Designing a minibinder against RimP

The target is ribosome maturation factor RimP from a Bacteroidia bacterium.

Target sequence: MLTESEVKALVETWLAGYTADADFFVERVEVAGDAVRVYIDRDAGIGLEECATVSRGLSAMLESEGVDAELEVSSPGLSEPIEHPRIFRKRLGSGVELLLTNRQKVRGVLQGYDGQQVEVLVMVKERPEGKKRSRLVERLEAYPLEEIRSVRVSFDK

Starting binder, 90 residues: MDRREKIYQIIQEELNYLLSQGQRIKRRIKRAKRKGGISKREERRLKRRLRRLQRKVGRDIRELYKKGIIDPKFYRRLIRFLRKVFRIID

Predicted starting complex, target first:
């Protein structure tokens, strides 16, 4: 039986042969019973027809390797945590929600990611001196990855 | 890349995810029915979740079309694909 790591390697090899550039990548692979779930992404974005085409090709390849599994190919969902560096880069300028290890939630615009910390532009309340009313101001905050449990895209309309 | 294309890309990626979630639910229902291991209450719960996903995906596709982000040919392809994925919830 193939492990998740072994399946990932097969898929990555196939993807490299499918496209000449390094634009496609595997975000993750999950193996659950007889199901193989492959989450792929593309720096330039991935469309519905591309997922279907890749799914057919990967099914044929897995069958030729003797893997009898129910294959599922998709892009990562927006409700799922961002973990891959290329997805962080792709989401620069987008709204995100951070869940911190202290269980606090932070919402803001993703401004930076360097593999060690995440920078977010947040709106904070600030009370001007001598006034009882606060106002919202923008502040650039940096959170080390060890303080972050998860980062997710957030559509804050 | 212009803003319309960026928005289109994000929505298309989310549609990929939602469709795959629907297919997963569909396969779970079919497999459990063959083995007889799913309660009627759990089956109804899964079918309701699948219907909600179908409605959400359908609305998102129609909004893309109304906003002119996708052309009529692509819209019809997406709607046809959506119907195929969710057919078994009847």
């Amino acid at each position: 039986m193939l492990t998740e790591s072994e399946v990932k390697a097969l898929v990555e090899t196939w993807l490299a042969g499918y496209t000449a550039d390094a634009d496609f990548f595997v975000e993750r692979v999950e193996v659950a019973g007889d199901a193989v779930r492959v989450y792929i992404d593309r720096d330039a974005g991935i469309g519905l027809e591309e997922c279907a085409t890749v799914s057919r090709g990967l099914s044929a390849m897995l069958e030729s390797e003797g893997v009898d599994a129910e294959l599922e190919v998709s892009s990562p969902g927006l409700s799922e945590p961002i973990e891959h560096p290329r997805i962080f880069r792709k989401r620069l300028g987008s709204g995100v929600e951070l869940l911190l290890t202290n269980r606090q939630k932070v919402r803001g615009v993703l401004q930076g990611y360097d593999g060690q910390q995440v920078e977010v532009l947040v709106m904070v309340k600030e009370r001007p001196e001598g006034k009882k009313r606060s106002r919202l101001v923008e502040r650039l905050e940096a959170y080390p990855l060890e303080e972050i449990r998860s980062v997710r895209v957030s559509f804050d309309k | 890349m212009d803003r319309r294309e960026k928005i289109y890309q994000i929505i298309q990626e989310e549609l990929n995810y939602l469709l795959s979630q629907g297919q997963r639910i569909k396969r779970r229902i079919k497999r459990a029915k063959r083995k007889g291991g799913i309660s009627k209450r759990e089956e109804r719960r899964l079918k309701r979740r699948l219907r909600r996903l179908q409605r959400k995906v359908g609305r998102d596709i129609r909004e893309l079309y109304k906003k002119g982000i996708i052309d009529p040919k692509f819209y019809r392809r997406l709607i046809r694909f959506l119907r195929k994925v969710f057919r078994i919830i009847d």

Every structure and outcome here is a computer prediction, and none has been measured.

Q: The first variant swaps the binder's Gln12 to Leu, Tyr17 to Leu and Arg24 to Tyr, all in helix 1. On the target, Gln12 grazes Ile46, Gly47 and Leu48, while Tyr17 rests on Pro76 and Gly77 and hydrogen-bonds to Glu80. Arg24 forms a salt bridge with the target's Glu72 and a hydrogen bond with its Tyr39, but lies against its like-charged Arg37. Which way does predicted affinity move?

A: Downward, and the variant cannot be placed on the target with confidence. Giving up several polar contacts at once may be the cause, but no single swap can be blamed. The starting design remains the baseline, the best design so far.

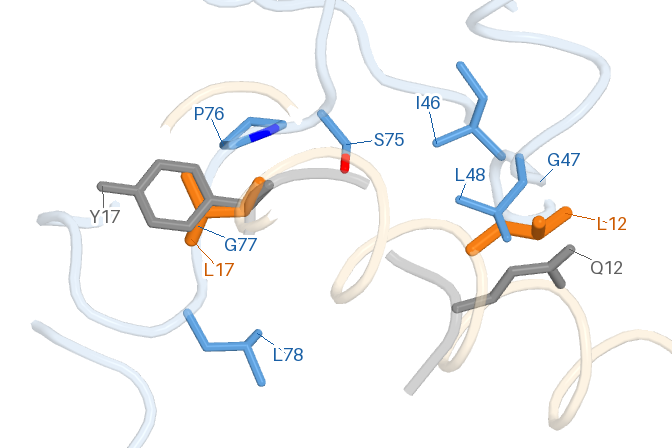
Gln12 to Leu and Tyr17 to Leu, laid onto the earlier pose near the target's Ile46 to Leu48 and Ser75 to Leu78, with old side chains gray, new ones orange and target residues blue. Here and below, any dashes link polar atoms that lie close in one sampled model; the text follows the consensus of the predictions, so the two can differ.

Q: The binder's Lys6, in helix 1, only brushes the target's Leu92. What is your call on Lys6 to Ile: keep, cut or indifferent?

A: Keep, because predicted binding improves. Ile6 lightly touches the target's Ser94, and the binder's Glu13 now packs against the target's Ser75 instead of hydrogen-bonding to it. A compact, uncharged side chain may suit a spot near the target's positive Lys90 and Arg91, though such light contact explains little. This is the new baseline.

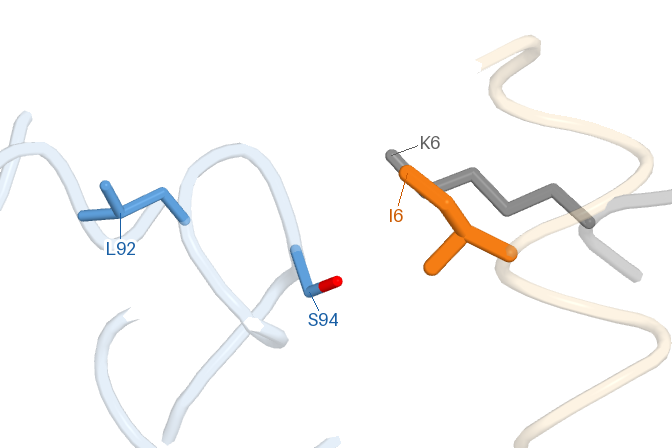
Lys6 to Ile, with the target's Leu92 and Ser94.

Q: The binder's Ile10, in helix 1, nestles against the target's Leu78, Arg91, Val153 and Phe155. Does Ile10 to Leu reduce predicted binding?

A: Yes, sharply, and no reliable pose emerges. Leucine is as large and as hydrophobic as isoleucine but branches one carbon farther from the backbone, so this patch probably cares about shape. Ile10 stays.

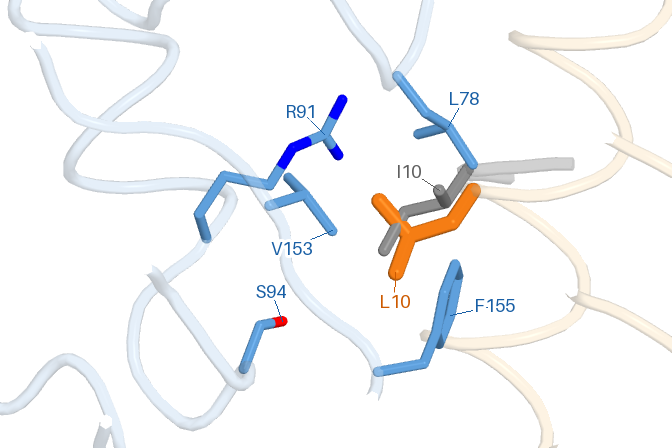
Ile10 to Leu, with the target's Leu78, Arg91, Val153 and Phe155.

Q: This variant swaps the binder's Ser20 to Ile, Glu42 to Arg and Leu46 to Glu. Ser20, in helix 1, skims the target's Glu72, Val73 and Ser74, while the other two, in helix 2, make no lasting contact. In which direction does predicted affinity shift?

A: Upward. The binder settles into a shifted pose, with Ile20 against the target's Ile46, Gly47, Leu48, Cys51 and Ser74. Arg42 and Glu46 still make no steady contact. The binder's Ile6 now packs against the target's Gly93 and Ser94, and its Ile7 against Phe155, while its Gln9 and Gln12 lose hydrogen bonds to the target's backbone.

Covering a largely nonpolar patch with isoleucine is a plausible source of the gain, but the swaps come together and their shares are unknown. All three enter the baseline.

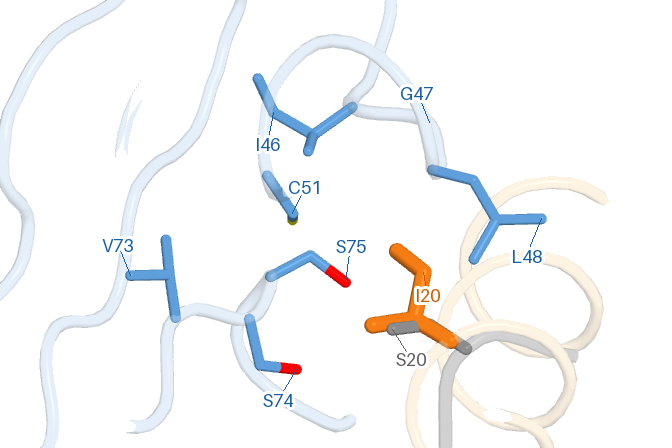
Ser20 to Ile, with the old binder laid onto the new pose beside the target's Ile46, Gly47, Leu48, Cys51 and Ser74.

Q: The binder's Arg3, early in helix 1, has no regular partner on the target. Would you keep Arg3 to Lys, cut it or be indifferent?

A: Cut it, as modelled binding becomes far worse. Lys3 keeps the positive charge and likewise finds no partner. Farther off, the binder's Ile20 loses the target's Ile46, and its Leu64 loses the target's Phe155. The contacts do not explain why so mild a swap costs so much. Arg3 stays.

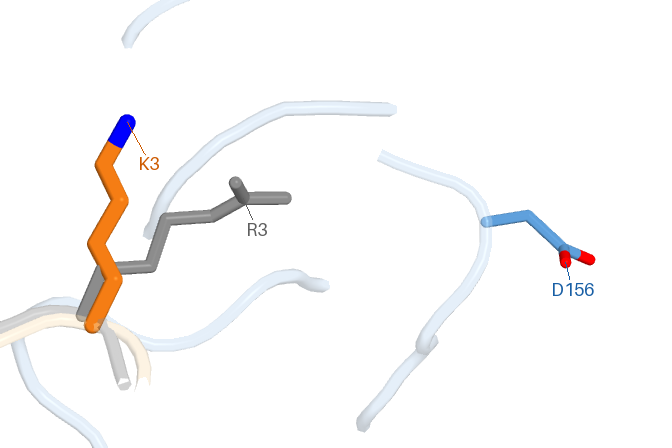
Arg3 to Lys, with the target's Asp156.

Q: The binder's Asp60, in helix 2, lies against the target's Phe155. Does Asp60 to Val weaken predicted binding?

A: Yes, by a wide margin. Val60 still touches that ring, but the binder's Gln9 loses a hydrogen bond to the backbone of the target's Asp43, and Ile20 again loses the target's Ile46. Although valine seems a natural neighbor for phenylalanine, aspartate's charge may matter more, perhaps because the target's Lys157 is nearby. The baseline is unchanged.

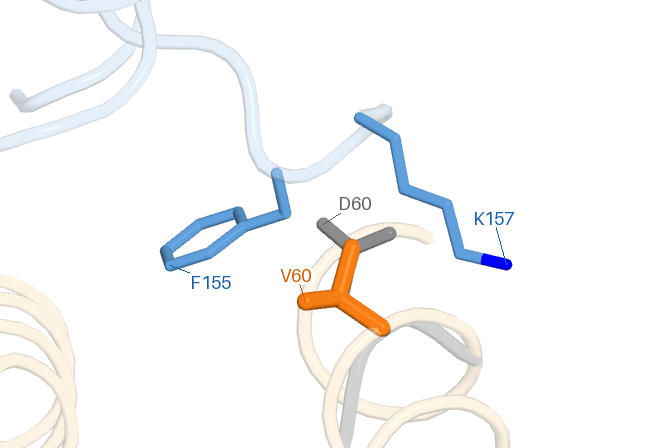
Asp60 to Val, with the target's Phe155 and Lys157.

Q: In the baseline, the binder's Arg24 lies against the target's Glu72 and forms a salt bridge with it. Which way does Arg24 to Asn move predicted affinity?

A: Upward. Asn24 gives up the salt bridge but stays against Glu72. The binder's Asn16 gains contact with the target's Gly47, and the binder's Glu46, introduced earlier, now forms a salt bridge with the target's Arg37. A shorter, neutral side chain may let the binder seat better, and an exposed salt bridge is often worth little. Asn24 joins the baseline.

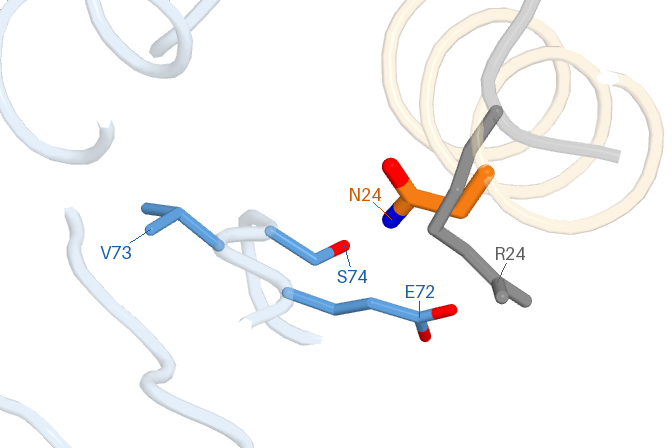
Arg24 to Asn, with the target's Glu72, Val73 and Ser74.

Q: The binder's Asp60 still sits against the target's Phe155. Is Asp60 to Tyr a keep, a cut or a matter of indifference?

A: A cut, with a large drop in predicted binding. Tyr60 touches Phe155, but the binder's Arg42 and Glu46 both leave the target's Arg37, removing a repulsion and a salt bridge. A small hydrophobic residue and a large aromatic one both fare badly here, which suggests that the aspartate itself matters. It stays.

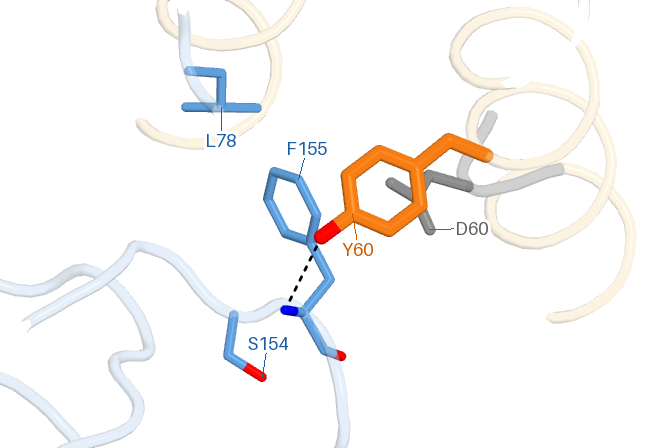
Asp60 to Tyr, with the target's Leu78, Ser154 and Phe155.

Q: This variant swaps Tyr17 to His, Arg27 to Asn and Arg28 to Ile in the binder's helix 1. Tyr17 covers the target's Pro76 and Gly77, and Arg27 has no steady partner. Arg28 forms a salt bridge with the target's Glu72, close to its like-charged Arg37. Do the swaps reduce predicted binding?

A: Yes. His17 keeps the packing and adds hydrogen bonds to the target's Ser74 and Ser75, Asn27 makes no steady contact, and Ile28 touches Glu72 without the charge pairing. The binder's Lys35 and Arg42 gain salt bridges to the target's Asp68 and Glu70, but its Ile11 and Ile20 lose the target's Phe155 and Ile46, respectively. The new polar contacts may not repay the lost packing and Arg28 salt bridge. None of the swaps is kept.

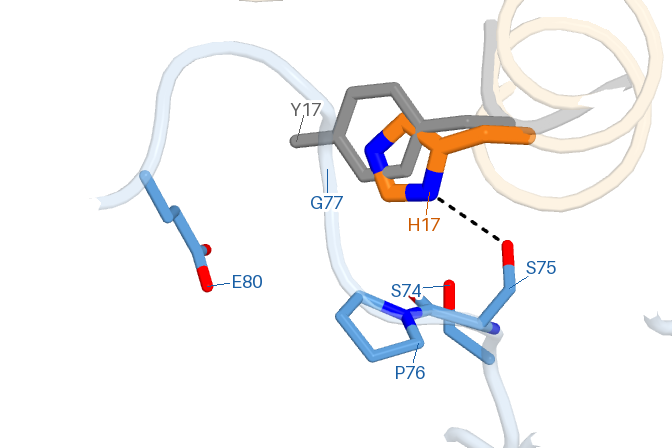
Tyr17 to His, with the target's Ser74, Ser75, Pro76, Gly77 and Glu80.

Q: The binder's Leu64, in helix 2, leans on the target's Phe155. Where does Leu64 to Tyr take predicted affinity?

A: In neither direction, as it stays about level. Tyr64 keeps the contact and adds a hydrogen bond to the backbone of Phe155, while the binder's Ile7 loses touch with that residue. Gain and loss may cancel. The baseline keeps Leu64.

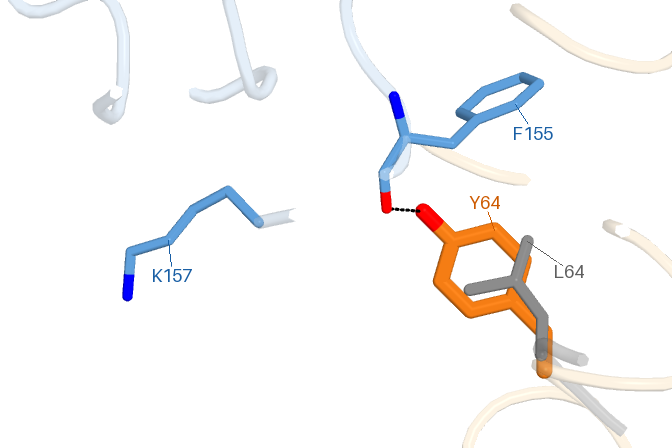
Leu64 to Tyr, with the target's Phe155 and Lys157.

Q: Now the binder's Ile10 goes to Leu, Glu14 to Tyr and Arg76 to Glu. Ile10 sits among the target's Leu78, Arg91, Val153 and Phe155. Glu14 packs against that Leu78 and hydrogen-bonds to its backbone, and Arg76, in helix 3, has no steady contact. Keep, cut or indifferent?

A: Cut, since computed binding worsens. Leu10 loses Leu78, Tyr14 only grazes it, and Glu76 finds no partner. The binder's Ile7 and Ile11 also come off the target's Phe155. Its Arg31 trades the target's Glu70 for Asp68 and Ala69, and its Lys35 also pairs with Asp68. A looser hold around Leu78 and Phe155 is a likely cause, though the blame cannot be divided among the swaps. The baseline stands.

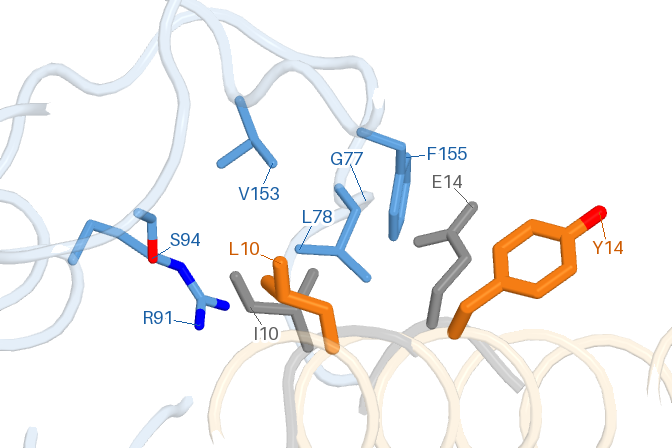
Ile10 to Leu and Glu14 to Tyr, with the target's Leu78, Arg91, Val153 and Phe155.

Q: The binder's Met1, at the tip of the chain, makes no lasting contact with the target. Does Met1 to Gln lower predicted binding?

A: No, it holds about steady. Gln1 is also free of steady contacts, and the only addition is the binder's Arg28 touching the target's Glu70. A loose chain end probably has little influence on the interface. Met1 stays.

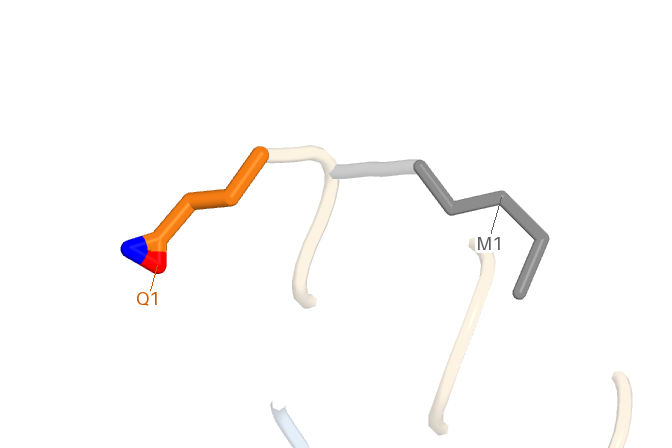
Met1 to Gln, with the old binder laid onto the new pose and no target residue near enough to draw.

Q: The binder's Tyr17 lies over the target's Pro76 and Gly77. Which way does Tyr17 to His, on its own, shift predicted affinity?

A: Neither way to any real extent. His17 covers the same residues and adds a hydrogen bond to the backbone of the target's Ser75. Either flat ring seems to suit this loop, so the earlier loss with His17 probably involved the accompanying swaps at 27 and 28. The baseline retains Tyr17.

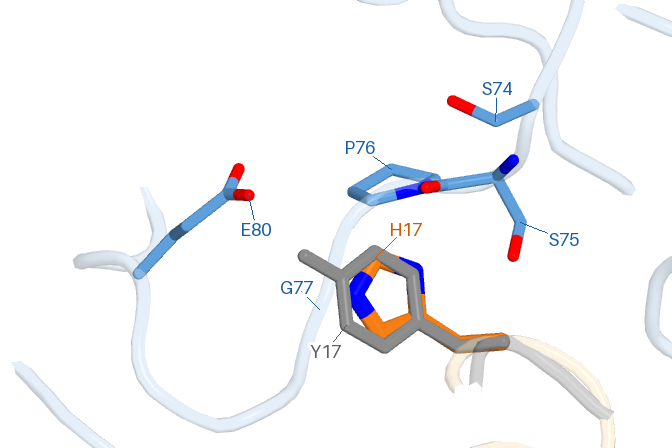
Tyr17 to His, with the target's Ser74 to Gly77 and Glu80.

Q: The binder's Phe81, in helix 3, has no steady contact with the target. What is your verdict on Phe81 to Asp: keep, cut or indifferent?

A: Cut, because predicted binding falls steeply. Asp81 makes no contact either, yet the salt bridge from the binder's Glu46 to the target's Arg37 disappears. Phe81 may help hold the binder's helices together, and a charge in a hydrophobic core would disturb them. Phe81 stays.

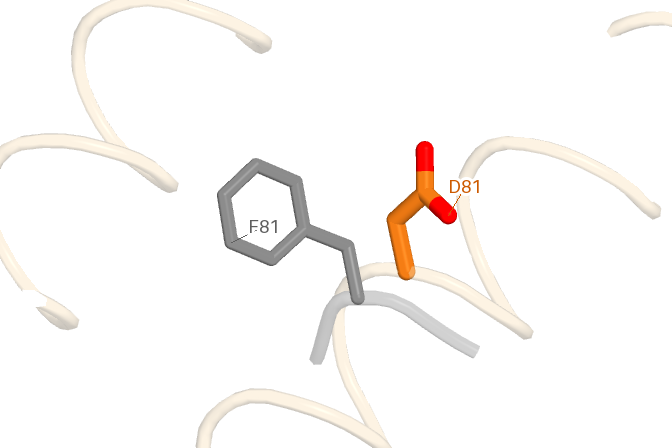
Phe81 to Asp, with no target residue close enough to show.

Q: This variant swaps the binder's Ile10 to Leu, Leu15 to Val and Tyr17 to His. Ile10 touches the target's Leu78, Arg91, Val153 and Phe155, Tyr17 touches its Pro76 and Gly77, and Leu15 has no steady partner. Does predicted binding decline?

A: Yes. Leu10 and His17 keep those contacts, His17 adds hydrogen bonds to the target's Ser75, and Val15 finds no partner. The binder's Asn16 and Leu19 lose the target's Gly47 and Leu48, and its Arg42 moves away from the target's Arg37. His17 alone is neutral, so suspicion falls on Leu10, Val15 or the combination. Every variant with Leu10 fares worse, suggesting that leucine can reach this patch but fits it less well. The baseline stands.

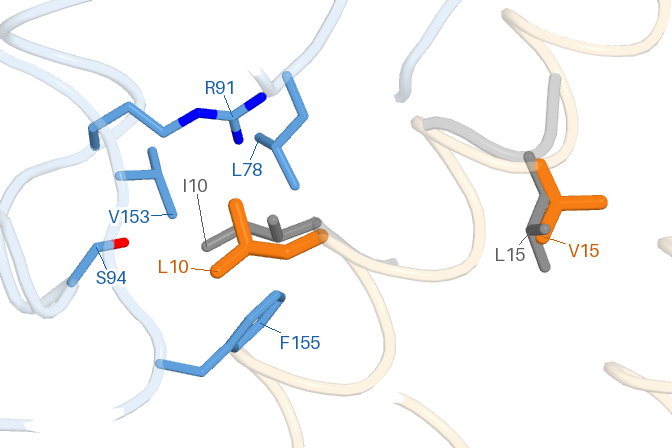
Ile10 to Leu and Leu15 to Val, with the target's Leu78, Arg91, Val153 and Phe155.

The best design overall carries Lys6 to Ile, Ser20 to Ile, Arg24 to Asn, Glu42 to Arg and Leu46 to Glu. It is predicted to bind far better than the starting design, and its interface is modelled with confidence.

Final sequence: MDRREIIYQIIQEELNYLLIQGQNIKRRIKRAKRKGGISKRRERREKRRLRRLQRKVGRDIRELYKKGIIDPKFYRRLIRFLRKVFRIID

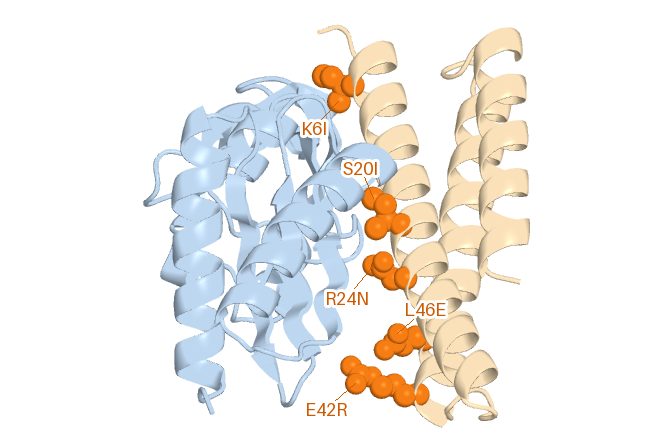
The whole final complex, with the target pale blue, the binder pale orange and the side chains that differ from the start as orange spheres.

The predictions favor a binder whose helix 1 covers two largely hydrophobic patches. At one, the binder's Ile10 meets the target's Leu78, Arg91, Val153 and Phe155, with Ile7, Ile11 and Leu64 also gathered around Phe155 and Ile6 close by. At the other, the binder's Ile20 meets the target's Ile46, Leu48 and Cys51. Between them, binder position 17 takes a flat ring, tyrosine or histidine, over the target's Pro76 and Gly77.

Polar contacts complete the modelled interface. The binder's Glu13 pairs with the target's Lys90 and Arg91, and its Glu14 bonds to the backbone of Leu78. Its Arg28, Arg31 and Glu46 pair with the target's Glu72, Glu70 and Arg37, respectively, though most of these pairings are not tested singly. At binder position 24, a short, neutral asparagine is favored over arginine.

The predictions argue against leucine at binder position 10, valine or tyrosine in place of Asp60, lysine in place of Arg3 and aspartate in place of Phe81. An added hydrogen bond does not by itself raise predicted affinity, and a residue with no steady target contact is not necessarily free to change.